The target is the probable chemoreceptor glutamine deamidase CheD from Methanocella: MGDIAVARNAGILTIIGLGSCVGVALYYPKGRIGGLAHIMLPDSSRSRPGTVMEKYADVGLPTMVDRMKKLGADPIGMTARLVGGASMFKGPAGNGTGVFNIGESNVAACRNCLKAQKIRIAGEEVLGNKGRTMRFDLATGKIVVRYVDGVTLEL

The starting binder is a nanobody, numbered sequentially along its chain: QVQLQESGGGSVQPGGSLTLSCAASGYTSSIRAMGWFRQAPGKENEGVAAIVVEFRYPTYADSVKGRFTISRDNAKDTVYLRMNSLKPEDTAIYYCASLLYDPRTLLYYNYWGQGTQVTVSS

Predicted starting complex, target first:
């Protein structure tokens, strides 16, 4: 299971309700091979026994790349798009929401993992303070981001 | 709705220890994170520590790392802040806070406790 989906040719991959989590879409257009990972935590070094390791950026992203390679994708030909990493917590008057906002850490960890895999980031819709839904169409490689207020954009 | 009740505040000498607790009640199954803010006299609110509930993943402000430990009792919807090596600058009202996610509405909600005073002085 985990929140990694990998498929080819056709289909819509979706993550609903991205807050501080980061959706990472990888696309290999030559074979229409795509993956979508739902990254919830940045760093598995603090993981506890029995946790779902694929939710950590440093485990989930390499896992998704490996699954796409098994379908014939080449990391050199992949591009990545990131959505999410928002701060969903509004503190009392003043600043200081950072301890509740893992989103920045998630975005940074995803960027670092993709750089280590030599995968180019072709677009981001990250950070901010609003929840998002991410839809990834494998036939076209298009990603649509939808905010909870109904605003949409193509990434 | 979620209600948060802090306890464990009080007065202590520098170098001393206190443990705060925050009990959550109501629709607690939707809680995604819990943690603590503090407000010292004349200062803005400062995030202290939080824990991502599902993974028990802690985060800390730099000012408290190594001295404070946040933990959660899985069965009781209660979060604890163990504060060691307390300093006068830790004097503040400490507020429990929670972040909830409702998957039906796709909305996040924030809930706050009433606060508990921690005073560190000799």
């Amino acid at each position: 299971m985990g929140d990694i989906a990998v498929a080819r040719n056709a289909g819509i991959l979706t993550i609903i309700g991205l807050g501080s989590c980061v959706g990472v879409a990888l696309y290999y257009p030559k074979g229409r091979i795509g993956g979508l990972a739902h990254i919830m935590l940045p760093d598995s070094s603090r993981s506890r026994p029995g946790t779902v390791m694929e939710k950590y950026a440093d485990v989930g992203l390499p896992t998704m790349v490996d699954r796409m390679k098994k379908l014939g994708a080449d990391p050199i030909g992949m591009t990545a798009r990131l959505v999410g990493g928002a701060s969903m917590f509004k503190g009392p008057a003043g600043n200081g929401t950072g301890v509740f906002n893992i989103g920045e850490s998630n975005v940074a960890a995803c960027r670092n993992c993709l750089k280590a895999q030599k995968i180019r980031i072709a677009g981001e819709e990250v950070l901010g303070n609003k929840g998002r839904t991410m839809r990834f169409d494998l036939a076209t490689g298009k990603i649509v981001v939808r905010y909870v207020d109904g605003v949409t954009l193509e990434l | 709705q979620v209600q948060l009740q802090e306890s464990g505040g009080g007065s202590v000498q520098p170098g001393g220890s206190l443990t705060l607790s925050c009990a959550a009640s109501g629709y607690t199954s939707s809680i995604r994170a819990m943690g603590w803010f503090r407000q010292a006299p004349g200062k803005e609110n400062e995030g202290v520590a939080a824990i991502v509930v599902e993974f028990r993943y802690p985060t800390y402000a730099d000012s408290v790392k190594g001295r404070f430990t946040i933990s959660r009792d899985n069965a009781k919807d209660t979060v604890y802040l163990r504060m060691n090596s307390l300093k006068p600058e830790d004097t503040a009202i400490y507020y429990c806070a929670s972040l909830l996610y409702d998957p039906r509405t796709l909305l996040y909600y924030n809930y706050w406790g009433q606060g508990t005073q921690v005073t560190v002085s000799s």

All structures and binding effects here are model predictions, and experiments might show otherwise.

L99F/L106F, in the binder's CDR3, was predicted to leave it a weaker binder. F99 met target M88 and F89 as leucine had, while F106 reached beyond target I16 to G17, G131 and V148. However, binder A33, N45 and L107 lost contacts, so the added bulk may have disturbed the fit elsewhere. The starting design remained the baseline.

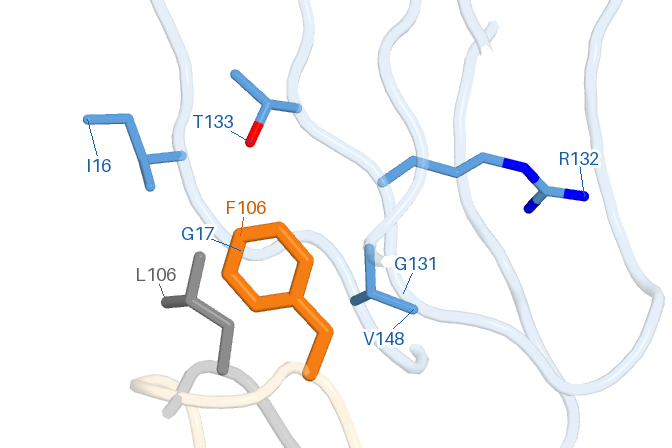
L106F beside target I16, G17, G131 and V148, with the old side chain gray, the new one orange and target residues blue. Here and below, any dashes link polar atoms that lie close in one sampled model; a bond that most other predictions lack is treated as absent in the text.

The predicted effect of Y57M/Y101T on binding was strongly negative. In CDR2, Y57 had rested against target L41, P42, R46 and I102, and in CDR3, Y101 had covered target G17. The candidate gave no reliable pose, so the cost of removing either ring could not be traced.

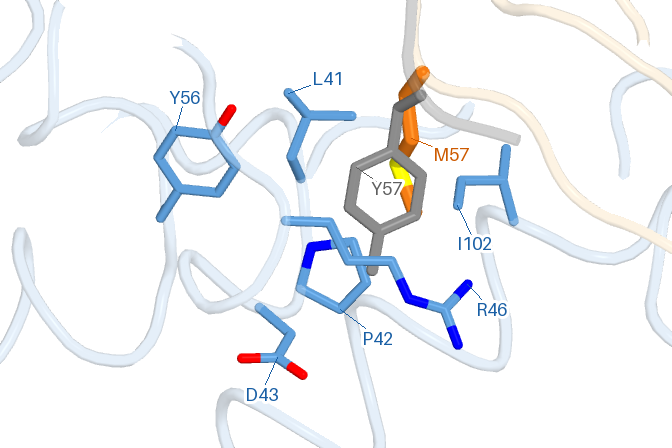
Y57M with target L41, P42, R46 and I102.

The P58A/T59S substitutions in CDR2 reduced predicted affinity. A58 kept the backbone hydrogen bond to target R46. S59 still bonded to the backbone of target V99 but, lacking threonine's methyl group, no longer nestled against that residue. Binder N45 and G47 also lost hydrogen bonds. Less packing and a more flexible loop may both have contributed.

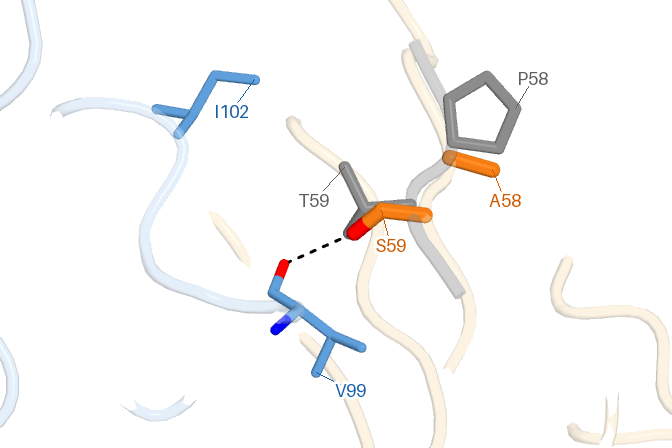
P58A/T59S with target V99 and I102.

With A33Q/M34Q in CDR1, the modelled complex was much more stable. A33 had simply touched target F100, whereas the longer, polar Q33 hydrogen-bonded to its backbone. Position 34 only grazed F100 before and after, making Q33 the likelier contributor, although the changes were not separated. Binder F55 also gained contact with target T51 and Y56. This candidate became the baseline.

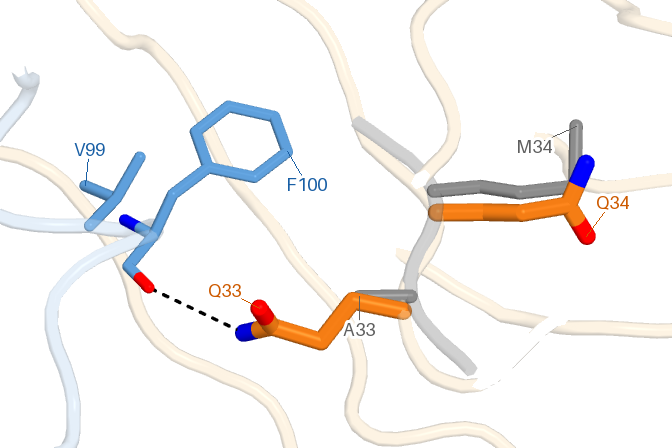
A33Q/M34Q with target V99 and F100.

Relative to that baseline, R32K/Y108W was predicted to bind better. Neither residue at CDR1 position 32 touched the target consistently. In CDR3, W108 lay against target G19 and M88 as tyrosine had, but gave up hydrogen bonds to the G17 and G19 backbone. The larger ring may have suited this surface, though the contacts alone did not explain the gain. Both changes were carried forward.

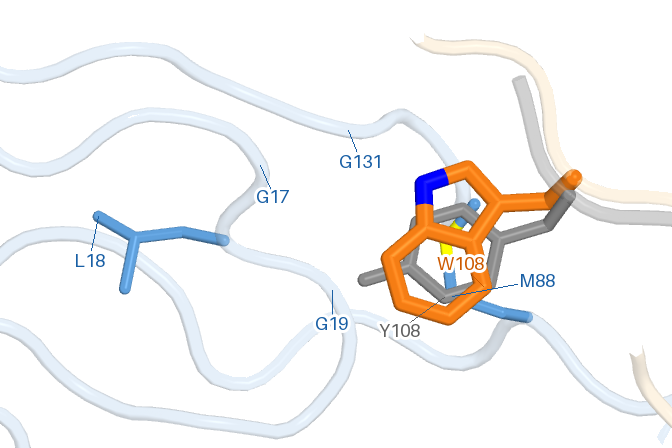
Y108W with target G17, G19 and M88.

F55L/W108Y left the binder weaker in the prediction. In CDR2, L55 kept most of phenylalanine's neighbors but lost target M40, and binder Y57 lost its hydrogen bond to target R46. Y108 recovered its bonds to the target backbone, yet these did not rescue the candidate, and the baseline stood.

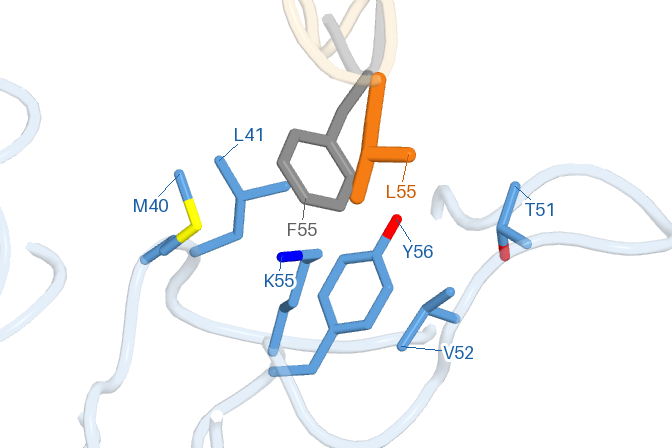
F55L with target M40, L41, T51, K55 and Y56.

The computed effect of G35E/R56N was strongly negative. In CDR2, N56 removed a positive charge near target R48 and made a backbone hydrogen bond to it, both seemingly helpful. In CDR1, however, E35 pressed against target F89 where glycine had left room. Placing a carboxylate against a hydrophobic ring plausibly outweighed those gains.

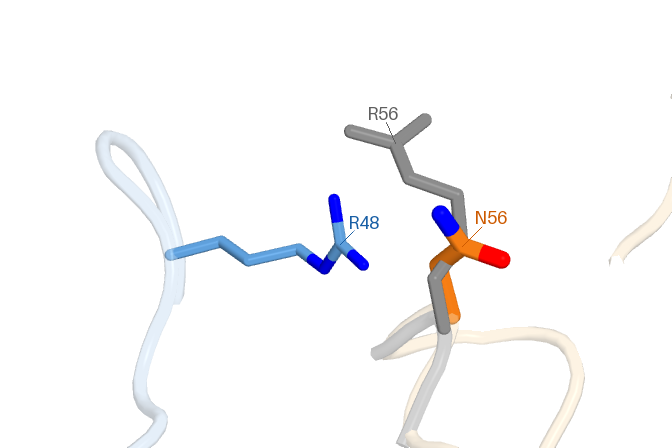
R56N with target R48.

The S98Q/N110P substitutions in CDR3 were about neutral for predicted affinity and were not kept. Position 98 remained at the fringe of target F89. P110 preserved contact with F89 but lost asparagine's hydrogen bond to the target K90 backbone, suggesting that this bond was dispensable.

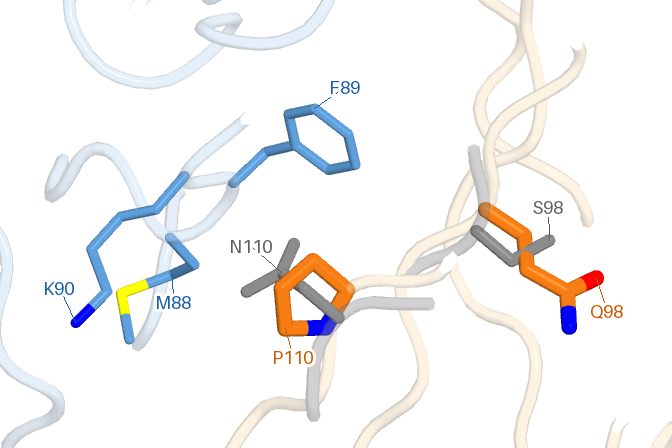
S98Q/N110P with target M88, F89 and K90.

Once the binder acquired F55Y/Y57S, the modelled complex was much less stable. Y55 shifted toward target R46 and R48, keeping L41 but leaving M40, T51, K55 and Y56. The small S57 held only a backbone hydrogen bond to R46, abandoning the tyrosine's packing against target L41, P42, R46 and Y56. CDR2 appeared to have lost its seat.

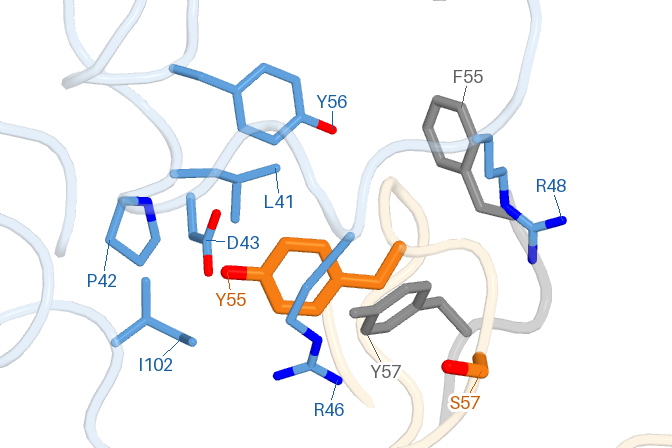
F55Y/Y57S with target L41, P42, R46, R48 and Y56, the old binder laid onto the new pose.

Compared with the baseline, E54V/Y57M was expected to bind worse. In CDR2, E54 had only brushed target M40, and V54 made no lasting contact. M57 retained just target L41. A flexible, nonpolar chain apparently could not replace tyrosine's broad ring and its hydrogen bond to target R46.

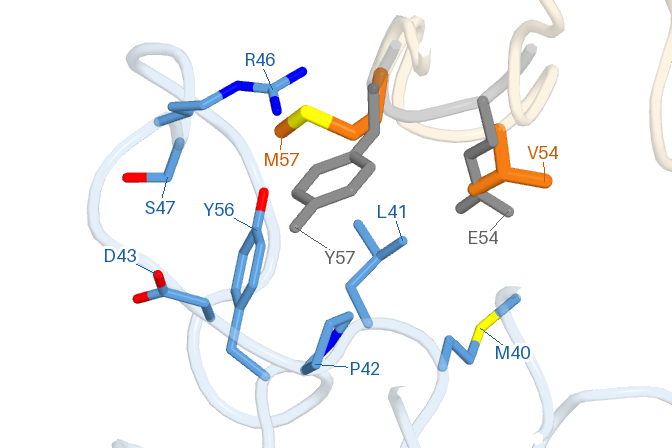
E54V/Y57M with target M40, L41, P42, R46 and Y56.

Q34L/Y57D made for a much weaker binder in the model. L34 stayed peripheral, and D57 touched only target L41, forming no salt bridge with the nearby R46. Binder E54 did pair with target K55, without making up the loss. Position 57 seemed to need aromatic surface more than a complementary charge.

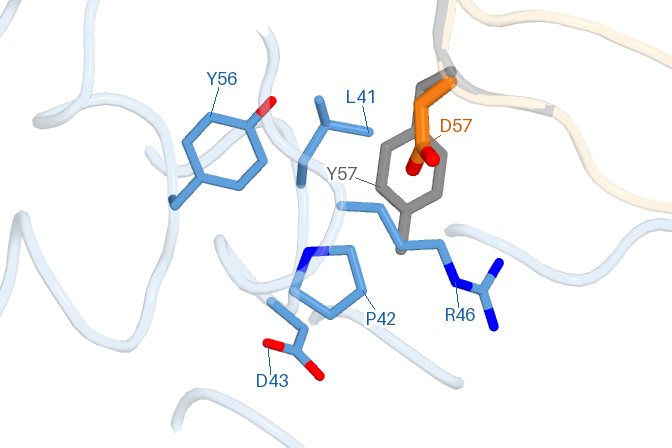
Y57D with target L41, P42, D43, R46 and Y56.

For L99W/Y101E, the predicted effect on binding was strongly negative. W99 still met target M88 and F89, but E101 lost tyrosine's contact with target G17, and binder F37 and F55 shed contacts too. Crowding at 99, a charge replacing the ring at 101, or both could have been responsible.

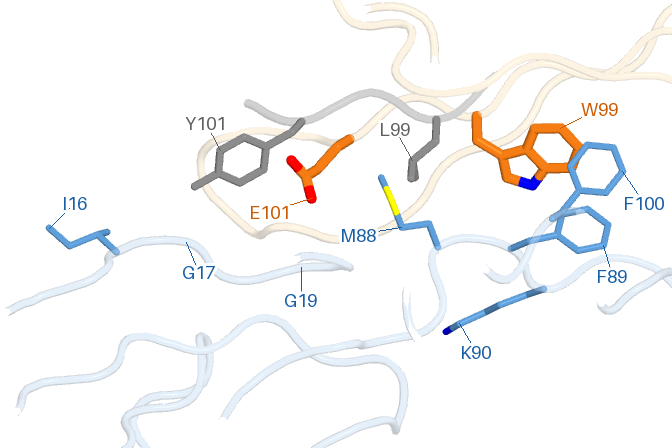
L99W/Y101E with target G17, M88 and F89.

The F55S/L99I substitutions were roughly neutral with respect to computed affinity, and the baseline was unchanged. S55 gave up nearly all of phenylalanine's packing. Meanwhile I99 added target F100 to M88 and F89, and binder E54 formed a salt bridge with target K55. Either these gains compensated, or F55 mattered less than its many neighbors suggested.

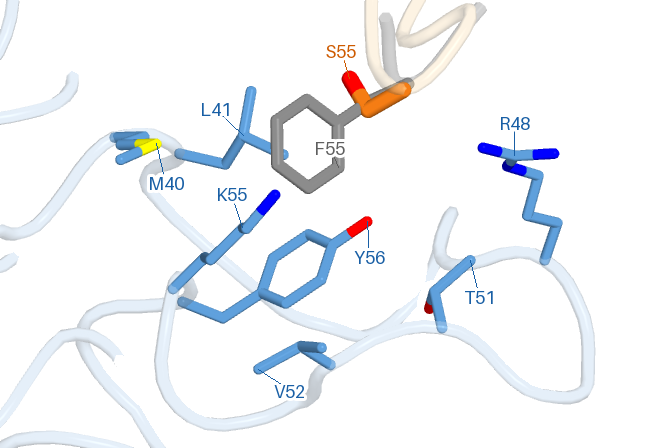
F55S with target M40, L41, T51, K55 and Y56.

With Q34M/T59Y, the complex was predicted to be more stable. M34 restored the original residue and barely reached the target. Y59 traded threonine's packing and hydrogen bond at target V99 for contact with F100 and I102, while binder F37 and A50 gained contact with target F89. An aromatic ring against this hydrophobic patch was the likelier source of the gain. The candidate became the new baseline.

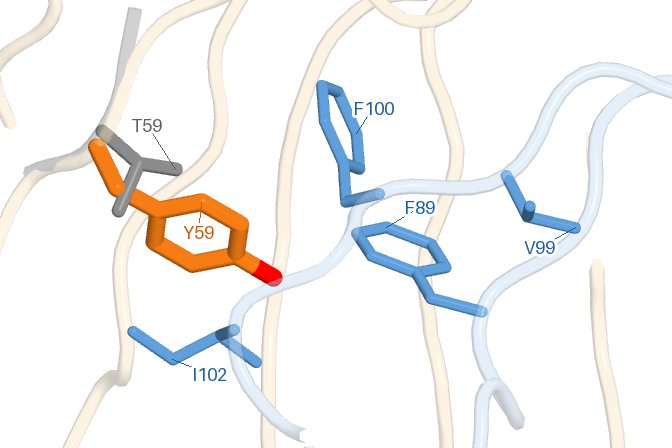
T59Y with target F89, V99, F100 and I102.

Against this baseline, Q33L/P58V was predicted to bind worse. Q33 had by now settled against target F89, whereas L33 met target I102 instead. Binder F37 and A50 lost contact with target F100 and F89, respectively. V58 kept the backbone hydrogen bond to target R46, as alanine had, so any benefit of proline probably lay in shaping the loop.

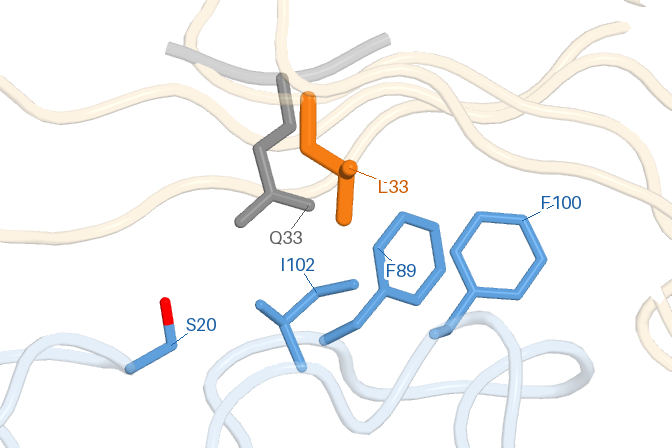
Q33L with target F89, F100 and I102.

R56Y/L106P left an about equally good binder in the prediction and was not adopted. The new tyrosine lay against target R48 without arginine's like charge, and P106, like leucine, scarcely touched the target. Binder W112 lost its hold on target K90, which may have offset any relief of repulsion.

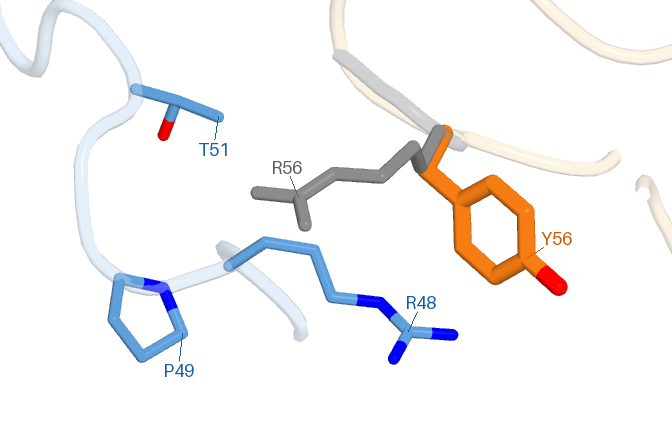
R56Y with target R48, P49 and T51.

The modelled effect of R56P/L99S was strongly negative, and no dependable pose emerged. R56 had lain against target R48, and L99 against target M88 and F89. Proline may have distorted CDR2, and serine offered little to that hydrophobic pair, but their effects could not be separated.

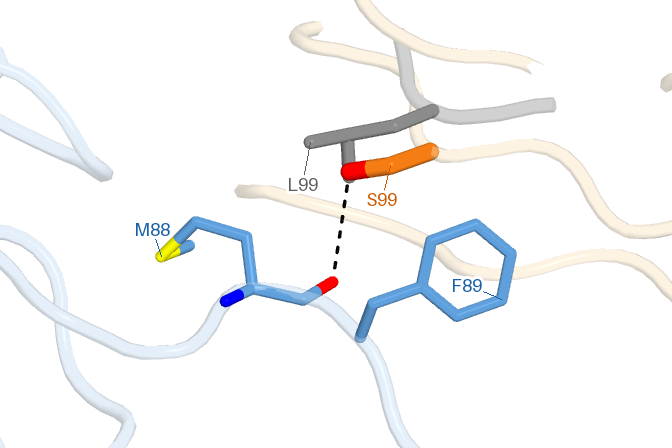
L99S with target M88 and F89.

The best design carried R32K/A33Q/T59Y/Y108W and was predicted to bind far better than the start, with a confidently modelled interface: QVQLQESGGGSVQPGGSLTLSCAASGYTSSIKQMGWFRQAPGKENEGVAAIVVEFRYPYYADSVKGRFTISRDNAKDTVYLRMNSLKPEDTAIYYCASLLYDPRTLLWYNYWGQGTQVTVSS

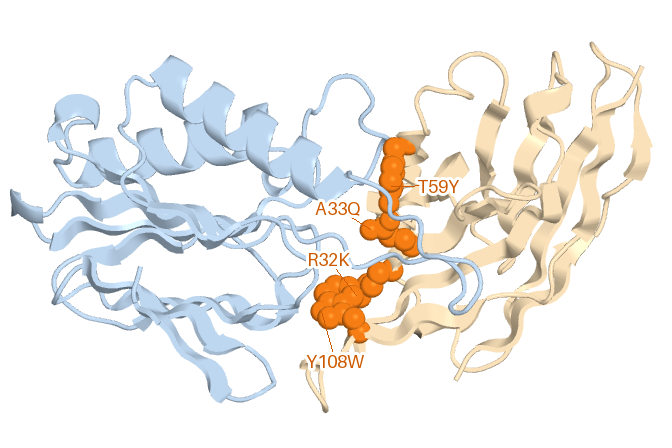
The final complex, with the target pale blue, the binder pale orange and side chains that differ from the start as orange spheres.

For this target, the predictions favored close coverage of the hydrophobic patch formed by M88, F89, F100 and I102. On the binder, that meant framework F37 and A50, glutamine at 33, tyrosine at 59 and a medium-sized aliphatic residue, leucine or isoleucine, at 99. Tryptophan was preferred at 108, against target G19 and M88, while binder Y101 covered target G17 and W112 held target K90 to P92. At a second patch, around target L41, P42 and R46, the predictions favored binder Y57 with P58 beside it, and every candidate that replaced either fared worse.

Binder positions 55, 56, 98, 106 and 110 appeared more tolerant, each accepting some change at little predicted cost. The predictions argued against acidic residues at binder positions 35, 57 and 101, and against aromatic or small polar residues at 99. Since changes always came in pairs, these preferences remain inferences, but they suggest that well-fitted nonpolar surface counted for more here than extra hydrogen bonds or salt bridges.